# Designing a minibinder for deoxyuridine 5'-triphosphate nucleotidohydrolase

The target is deoxyuridine 5'-triphosphate nucleotidohydrolase from Actinomycetota.

Target sequence: MLDPDLLPPSYARAGDAGADLRARHDVVLAPGERALVDTGVAVAVPQGHVGLVHPRSGLAVKHGITVVNAPGTVDSGYRGELKVCLLNTDARESYTVRRGERIAQLVIQPVVTARFVPSDELDDSERGERGFGSSGTH

Starting binder: GLEPWVFYIYPGPPTPEEKEEMLERFVRAVRRVGARGLETLRRYLEEATQYPPELLAEMRRALEAAEAQ

Co-folded model of the target and the binder:
């Protein structure tokens, strides 16, 4: 049975990079406390892509709430419920996360699999020339 | 107990085959939810901006058909 009272992820505005994730349960975060918060959502990220779980700017600015492992990586093979590790960075105030409250955002983007090839050196680049600081090499 | 909502993500403009698959998945989801779940799906579709108009129309028809039962 799906959780009928919890809204699915949605983009607040057209063109937003992230879809909102909402808390499945109420959770109290004491000052400095972290908690793993359920979202009531599971996703199938396609091969060649990654899901990234980012903090919500409003919670961060107003209450000092962040995501401990931001951006949280959702691999294409992960099928479990998405969970968000929230941290209250405020030194004095508790924060109560309410069920249904937007607590994070999920960004889906392309990602490559790197093929690491050992080499004896790196070729120069425009960035290397920009590194003329105290060393002056290029 | 209650299960999480499950979503498949289609990152680009969908091909015709992908549109059919998206509709089939939506229809299966509609069959799994109770009356409150249908209300949630209706609200979700009202806010949805990412679907081709013809696919969205088909999804809405499927939802309306289920609501009438």
């Amino acid at each position: 049975m799906l959780d009928p009272d919890l809204l699915p992820p949605s983009y607040a505005r057209a063109g937003d990079a992230g879809a909102d994730l909402r808390a499945r349960h109420d959770v109290v975060l004491a000052p400095g406390e972290r908690a793993l918060v359920d979202t009531g959502v599971a996703v199938a990220v396609p091969q060649g892509h990654v899901g990234l779980v980012h903090p919500r700017s409003g919670l961060a600015v107003k209450h000092g709430i962040t995501v401990v492992n931001a951006p949280g990586t959702v691999d294409s093979g992960y099928r479990g419920e998405l969970k968000v590790c929230l941290l209250n960075t405020d030194a004095r105030e508790s924060y109560t996360v309410r069920r249904g409250e937007r607590i994070a955002q999920l960004v889906i983007q392309p990602v490559v699999t790197a093929r690491f090839v050992p080499s004896d050196e790196l070729d120069d680049s425009e960035r290397g020339e920009r590194g003329f600081g105290s060393s002056g090499t290029h | 107990g209650l299960e999480p909502w499950v979503f498949y993500i289609y990152p680009g403009p969908p091909t015709p085959e992908e549109k059919e698959e998206m509709l089939e998945r939506f229809v299966r989801a509609v069959r799994r939810v109770g009356a409150r779940g249908l209300e949630t799906l209706r609200r979700y579709l009202e806010e949805a901006t990412q679907y081709p108009p013809e696919l969205l129309a088909e999804m809405r028809r499927a939802l309306e058909a289920a609501e009438a039962q």

All structures and outcomes here are computed predictions, with nothing measured in the lab.

## The binder's first strand and second helix

Problem: Round 1 mutates I to F at position 9 and R to K at position 36. The binder's I9 rests against target V43, P46 and I108, while its R36 forms a salt bridge with target D5. Does this improve predicted binding?

Solution: No, it makes predicted binding far worse, and the starting design remains the incumbent, our best so far. The variant cannot be placed reliably on the target. Phenylalanine may be too bulky here, but either mutation could be responsible.

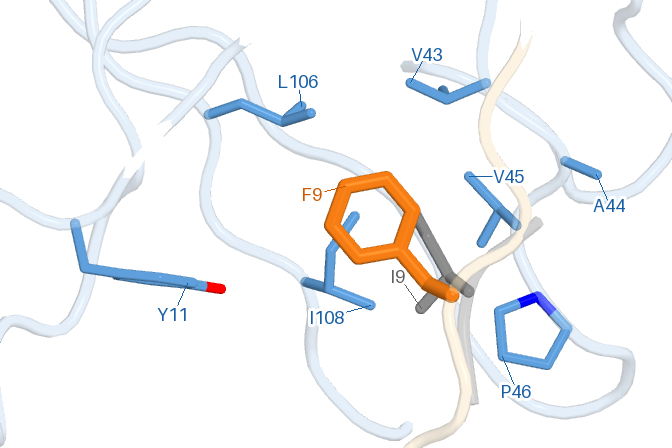
I to F at position 9 near target V43, P46 and I108, with the old side chain gray, the new one orange and target residues blue. Each close-up shows one of several predicted models, with close polar atoms joined by dashes; the text counts only contacts that most of the models share.

Problem: Round 2 mutates L to D at position 2 and F to I at position 7. The loop leucine touches target M1, L2 and D3; the strand phenylalanine touches target P8, P9 and V41. Should we expect better or worse binding?

Solution: Better; predicted binding improves, and both mutations carry forward. The binder's I7 keeps the backbone hydrogen bonds to target A42 and A44 and fits against target P9 and V43. Its D2 sits near the like-charged target D3, so the branched isoleucine seems the likelier help, though neither is tested alone.

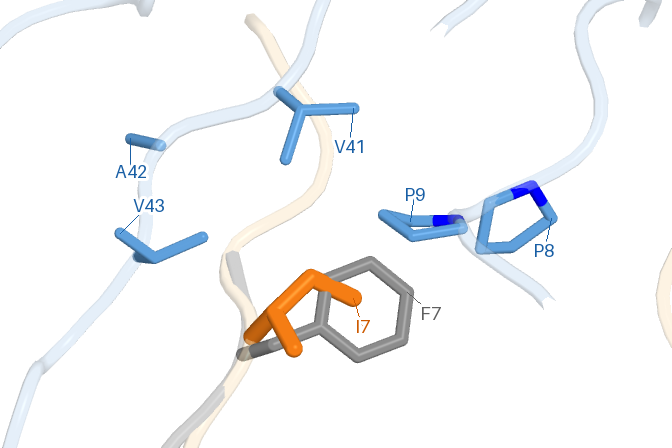
F to I at position 7, with target P8, P9, V41, A42 and V43.

Problem: Round 3 mutates R to I at position 36, in the second helix. The arginine touches target P4 and pairs with target D5. Does this favor or disfavor binding?

Solution: It favors predicted binding and becomes the incumbent. The binder's I36 lies against target D3 and D5, and its backbone hydrogen-bonds to that D3. A close fit apparently matters more here than the salt bridge.

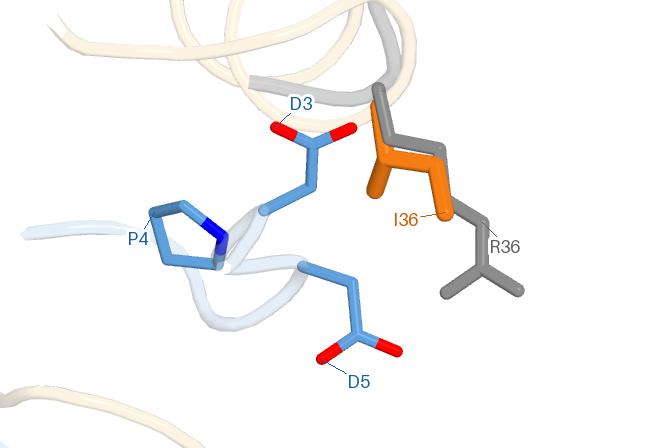
R to I at position 36, with target D3, P4 and D5.

## The strand and its surroundings

Problem: Round 4 mutates two loop residues, P to N at position 11 and G to K at position 34. The proline sits against target P46 and H49; the glycine grazes target M1 and D3. Is this likely to harm binding?

Solution: Yes, it is predicted to be harmful. The asparagine only brushes target H49, and the lysine finds no lasting partner. Lost proline packing or lost glycine flexibility could explain it.

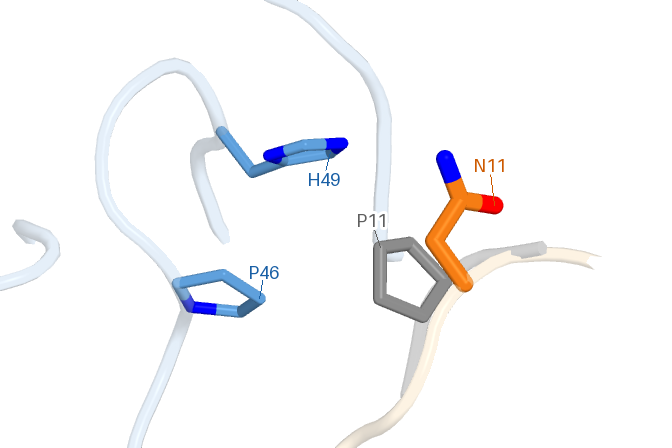
P to N at position 11, with target P46 and H49.

Problem: Round 5 mutates R to I at position 32 and R to H at position 43. These helical arginines lightly touch target M1 and L7, respectively. Does the pair improve binding?

Solution: No, predicted binding worsens. Neither replacement holds a steady contact, but the original contacts are too faint to explain much.

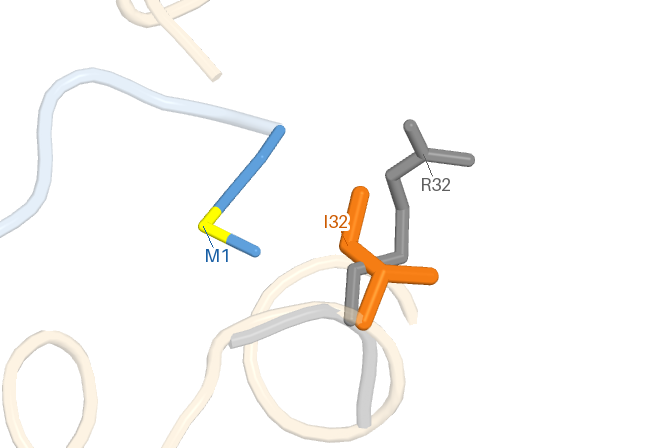
R to I at position 32, with target M1.

Problem: Round 6 mutates P to D at position 4 and Y to S at position 44. The strand proline meets target G40 and V41. The helical tyrosine covers target P8, P9 and S10 and hydrogen-bonds to the backbone of that P9. Is the variant better or worse than the incumbent?

Solution: Far worse in the prediction, with no trustworthy binding arrangement. Serine probably cannot replace the ring, and aspartate may put charge against a nonpolar patch.

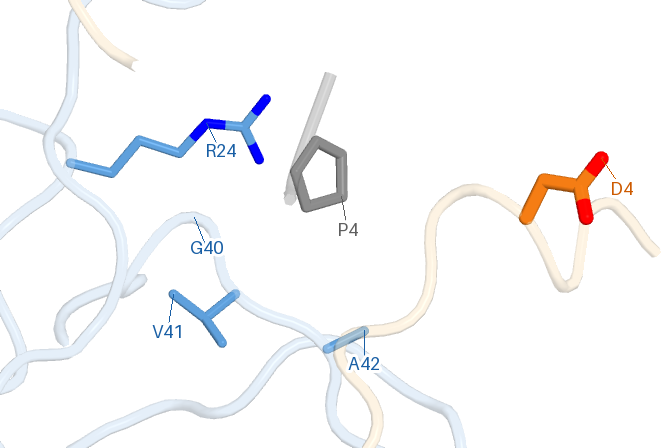
P to D at position 4, laid onto the earlier design's pose beside target R24, G40, V41 and A42.

Problem: Round 7 mutates G to P at position 1 and V to L at position 6. The terminal glycine has no stable contact, and the strand valine skims target A42. Does this favor or disfavor binding?

Solution: It does neither in the prediction, so the incumbent stays. The proline grazes target L2 and the leucine grazes target A42, probably too lightly to matter.

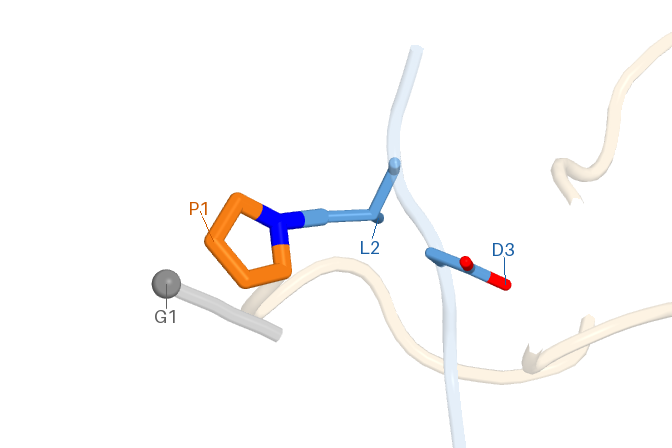
G to P at position 1, with target L2 and D3.

Problem: Round 8 mutates E to N at position 3, just before the strand. The glutamate makes glancing contact with target L2, P4 and R24. Is harm likely?

Solution: Yes, predicted binding drops. The asparagine touches target M1 and makes backbone hydrogen bonds with target M1 and D3. These added contacts do not explain the loss.

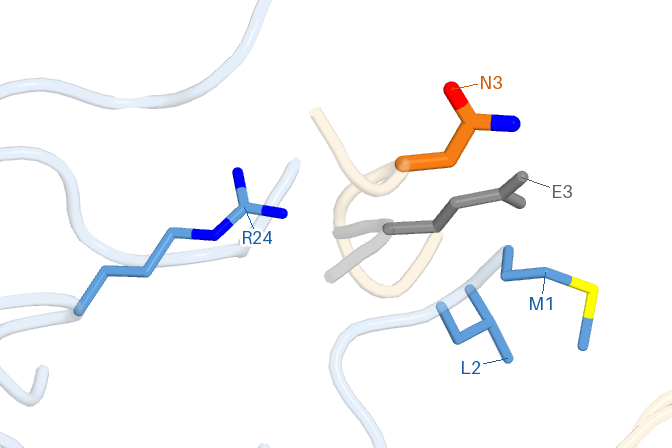
E to N at position 3, with target M1, L2 and R24.

## The second helix and the target's N-terminal loop

Problem: Round 9 mutates T to R at position 40. This helical threonine hydrogen-bonds to the backbone of target P4 and touches target L7. Does arginine improve binding?

Solution: No, predicted binding is far worse. Arginine keeps the hydrogen bond and adds a salt bridge to target D5, but binder I9, I36 and Y44 lose contact with target V43, D5 and P9, respectively. The long side chain may be nudging the binder out of position.

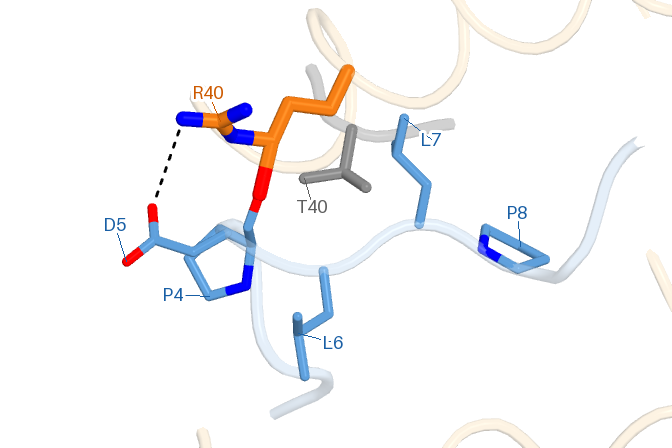
T to R at position 40, with target P4, D5 and L7.

Problem: Round 10 mutates P to R at position 11 and I to E at position 36. The proline contacts target P46 and H49, the isoleucine target D3 and D5. Would this variant bind better or worse?

Solution: Much worse, by prediction. The arginine hydrogen-bonds to target H49 but misses target P46, and the glutamate touches only target P4. Repulsion from the target's two aspartates is plausible, though the effects are not separated.

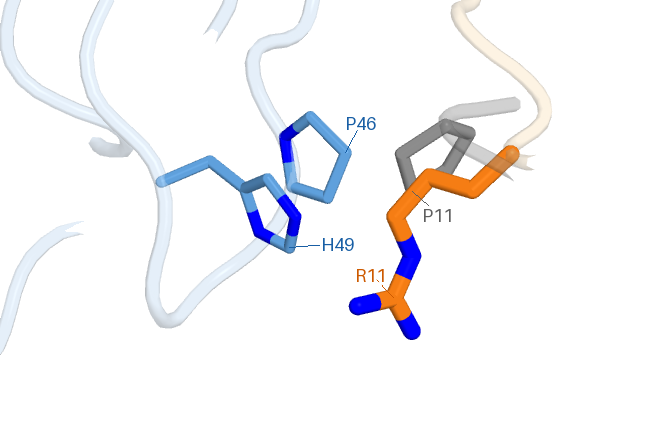
P to R at position 11, with target P46 and H49.

Problem: Round 11 mutates V to I at position 33 and Y to F at position 44. The loop valine brushes target M1, while the tyrosine spans target P8 to S10 and bonds to the backbone of target P9. Does this favor or disfavor binding?

Solution: It strongly disfavors predicted binding. The isoleucine reaches target L2 and P4, and binder E47 gains a hydrogen bond to target S10, but the phenylalanine retains only target P8. Tyrosine's hydroxyl may anchor its ring, although the other mutation could share the blame.

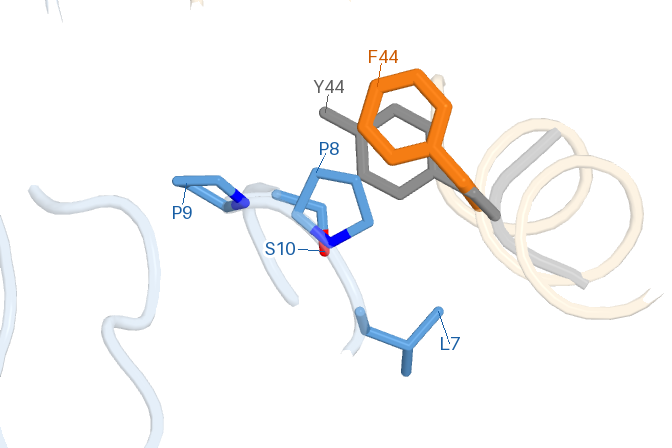
Y to F at position 44, with target L7, P8, P9 and S10.

## Strand pairing and the outlying loops

Problem: Round 12 mutates P to I at position 4 and V to P at position 6. The binder's P4 rests on target G40 and V41, and its V6 just reaches target A42. Is this likely to harm binding?

Solution: No, it is predicted to help, and both mutations join the incumbent. The binder's I4 keeps the old contacts and adds target R24, A42 and E81, while its P6 skims target L2 and A42. The backbone of binder G1 now hydrogen-bonds to target D3, D5 and R99. Fuller packing may settle the binder's N terminus, but the credit belongs to the pair.

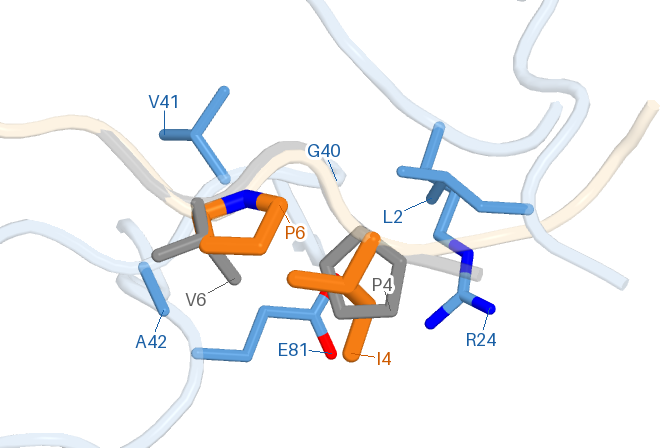
P to I at position 4 and V to P at position 6, with target L2, R24, G40, V41, A42 and E81.

Problem: Round 13 mutates P to S at position 11, where the proline leans on target P46 and H49. Does serine improve binding?

Solution: No, the prediction is roughly neutral, and proline stays. Serine gives up target P46 but hydrogen-bonds to target H49. The strand loses some packing and regains a backbone bond to target A44, so the changes may cancel.

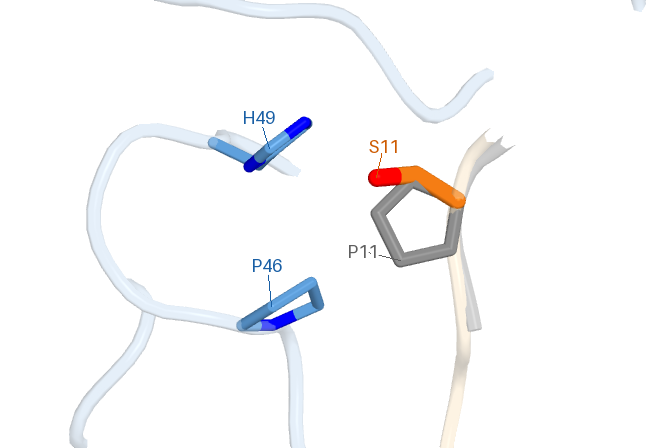
P to S at position 11, with target P46 and H49.

Problem: Round 14 mutates V to A at position 33 and T to A at position 49. These loop residues contact target L2 and A14, respectively. Is the variant better or worse than the incumbent?

Solution: Worse; predicted binding drops. The binder's A33 only grazes target M1 and L2, its A49 has no steady partner, and its G1 loses its hydrogen bonds. Alanine may be too short at either site.

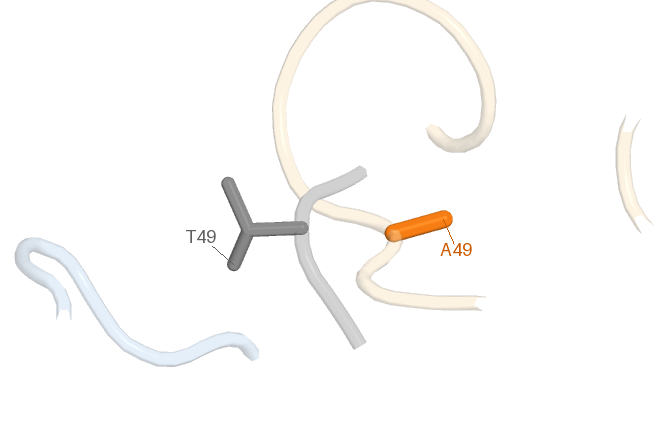
T to A at position 49, with the old binder laid onto the new pose and no target residue close enough to draw.

Problem: Round 15 mutates W to I at position 5 and Y to L at position 8, both in the strand. The tryptophan contacts target P4 and P8 and hydrogen-bonds to the backbone of target L6; the tyrosine covers target A44. Does this favor or disfavor binding?

Solution: It heavily disfavors predicted binding. The isoleucine keeps the backbone pairing with target G40 and A42 and touches target L2, but loses tryptophan's other partners. The leucine scarcely reaches target A44, and binder G1 loses its bonds. Backbone pairing seems unable to make up for one or both aromatic side chains.

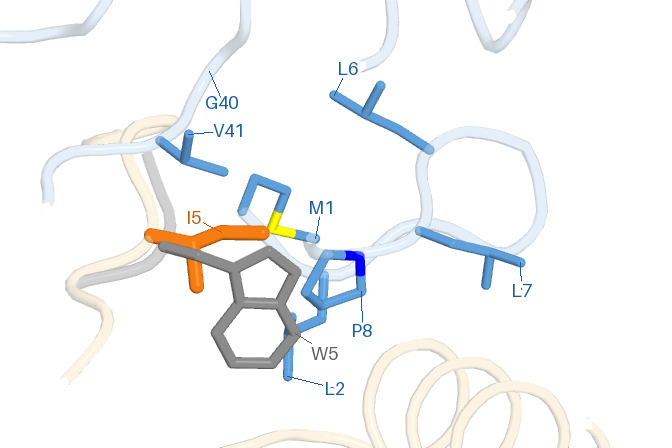
W to I at position 5, with target L2, L6, P8 and G40.

## Loops around the target's N terminus

Problem: Round 16 mutates G to N at position 34. In the incumbent, this glycine's backbone hydrogen-bonds to target L2 and D3. Is the mutation likely to be harmful?

Solution: Yes, predicted binding falls sharply. Asparagine hydrogen-bonds to target D3, but the bond to target L2 disappears, as do those from binder G1. A side chain may disturb this close backbone approach.

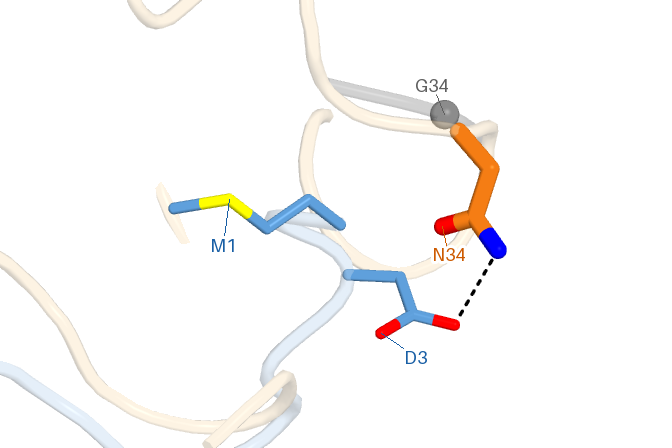
G to N at position 34, with target M1 and D3.

Problem: Round 17 mutates G to K at position 34, replacing the same glycine bonded to target L2 and D3. Does lysine improve binding?

Solution: No, predicted binding is worse. Lysine touches target M1 and D3 and keeps the backbone bond to target L2, but loses the one to target D3. Binder G1 keeps its bonds, perhaps explaining why lysine costs less than asparagine.

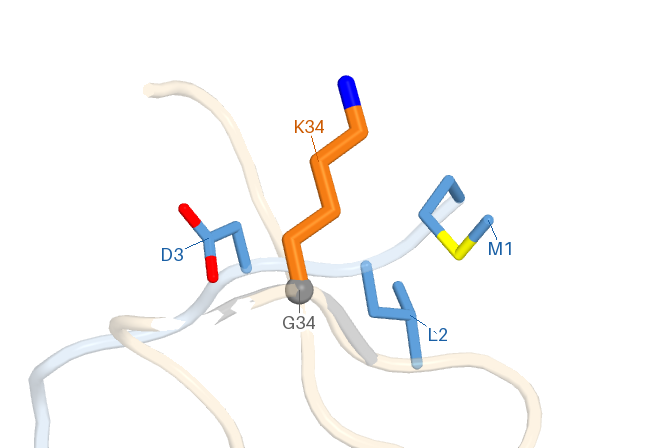
G to K at position 34, with target M1, L2 and D3.

Problem: Round 18 mutates D to F at position 2 and M to F at position 59. The aspartate now forms salt bridges with target R24 and R99; the methionine, in the third helix, has no regular target contact. Should we expect better or worse binding?

Solution: Worse; modelled binding declines. Neither phenylalanine engages the target consistently, and binder G1 loses its bonds. Lost charge pairing is the likely cause, though an effect of binder F59 on the fold remains possible.

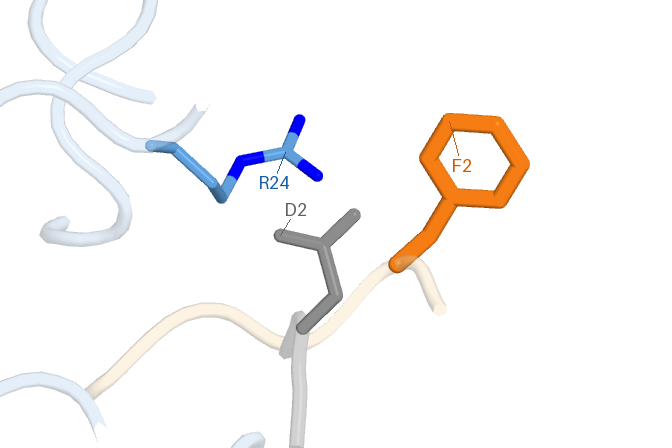
D to F at position 2 near target R24, with the old binder laid onto the new pose.

## The whole interface

The best design comes from round 12 and is predicted to bind far better than the start. It carries L to D at position 2, P to I at position 4, V to P at position 6, F to I at position 7 and R to I at position 36.

Final binder: GDEIWPIYIYPGPPTPEEKEEMLERFVRAVRRVGAIGLETLRRYLEEATQYPPELLAEMRRALEAAEAQ

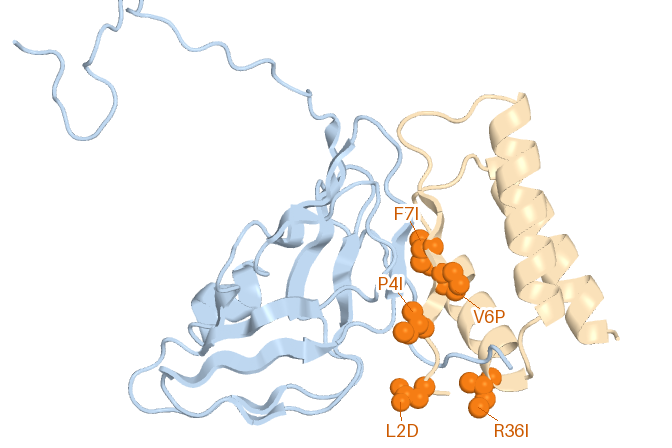
The final complex, with the target pale blue, the binder pale orange and side chains that differ from the start as orange spheres.

The predictions favor a binder strand that pairs with the backbone of target G40, A42 and A44. It carries branched hydrophobic side chains at positions 4, 7 and 9, and a tryptophan at position 5 that both packs and hydrogen-bonds. Just ahead of it, an aspartate at position 2 complements target R24 and R99.

Against the target's N-terminal loop, the favored binder offers valine at position 33, glycine at 34, isoleucine at 36, a compact threonine at 40 and tyrosine at 44. Single mutations support the choices at 34, 36 and 40; the others rest on paired mutations and modelled contacts. Binder position 6 appears tolerant, and position 11 accepts serine.

The predictions argue against adding a side chain at binder position 34, placing long charged residues at 36 or 40, or stripping the hydrogen-bonding aromatics from 5 and 44. Above all, they favor close packing and backbone contact along the target's loop over a salt bridge to its D5.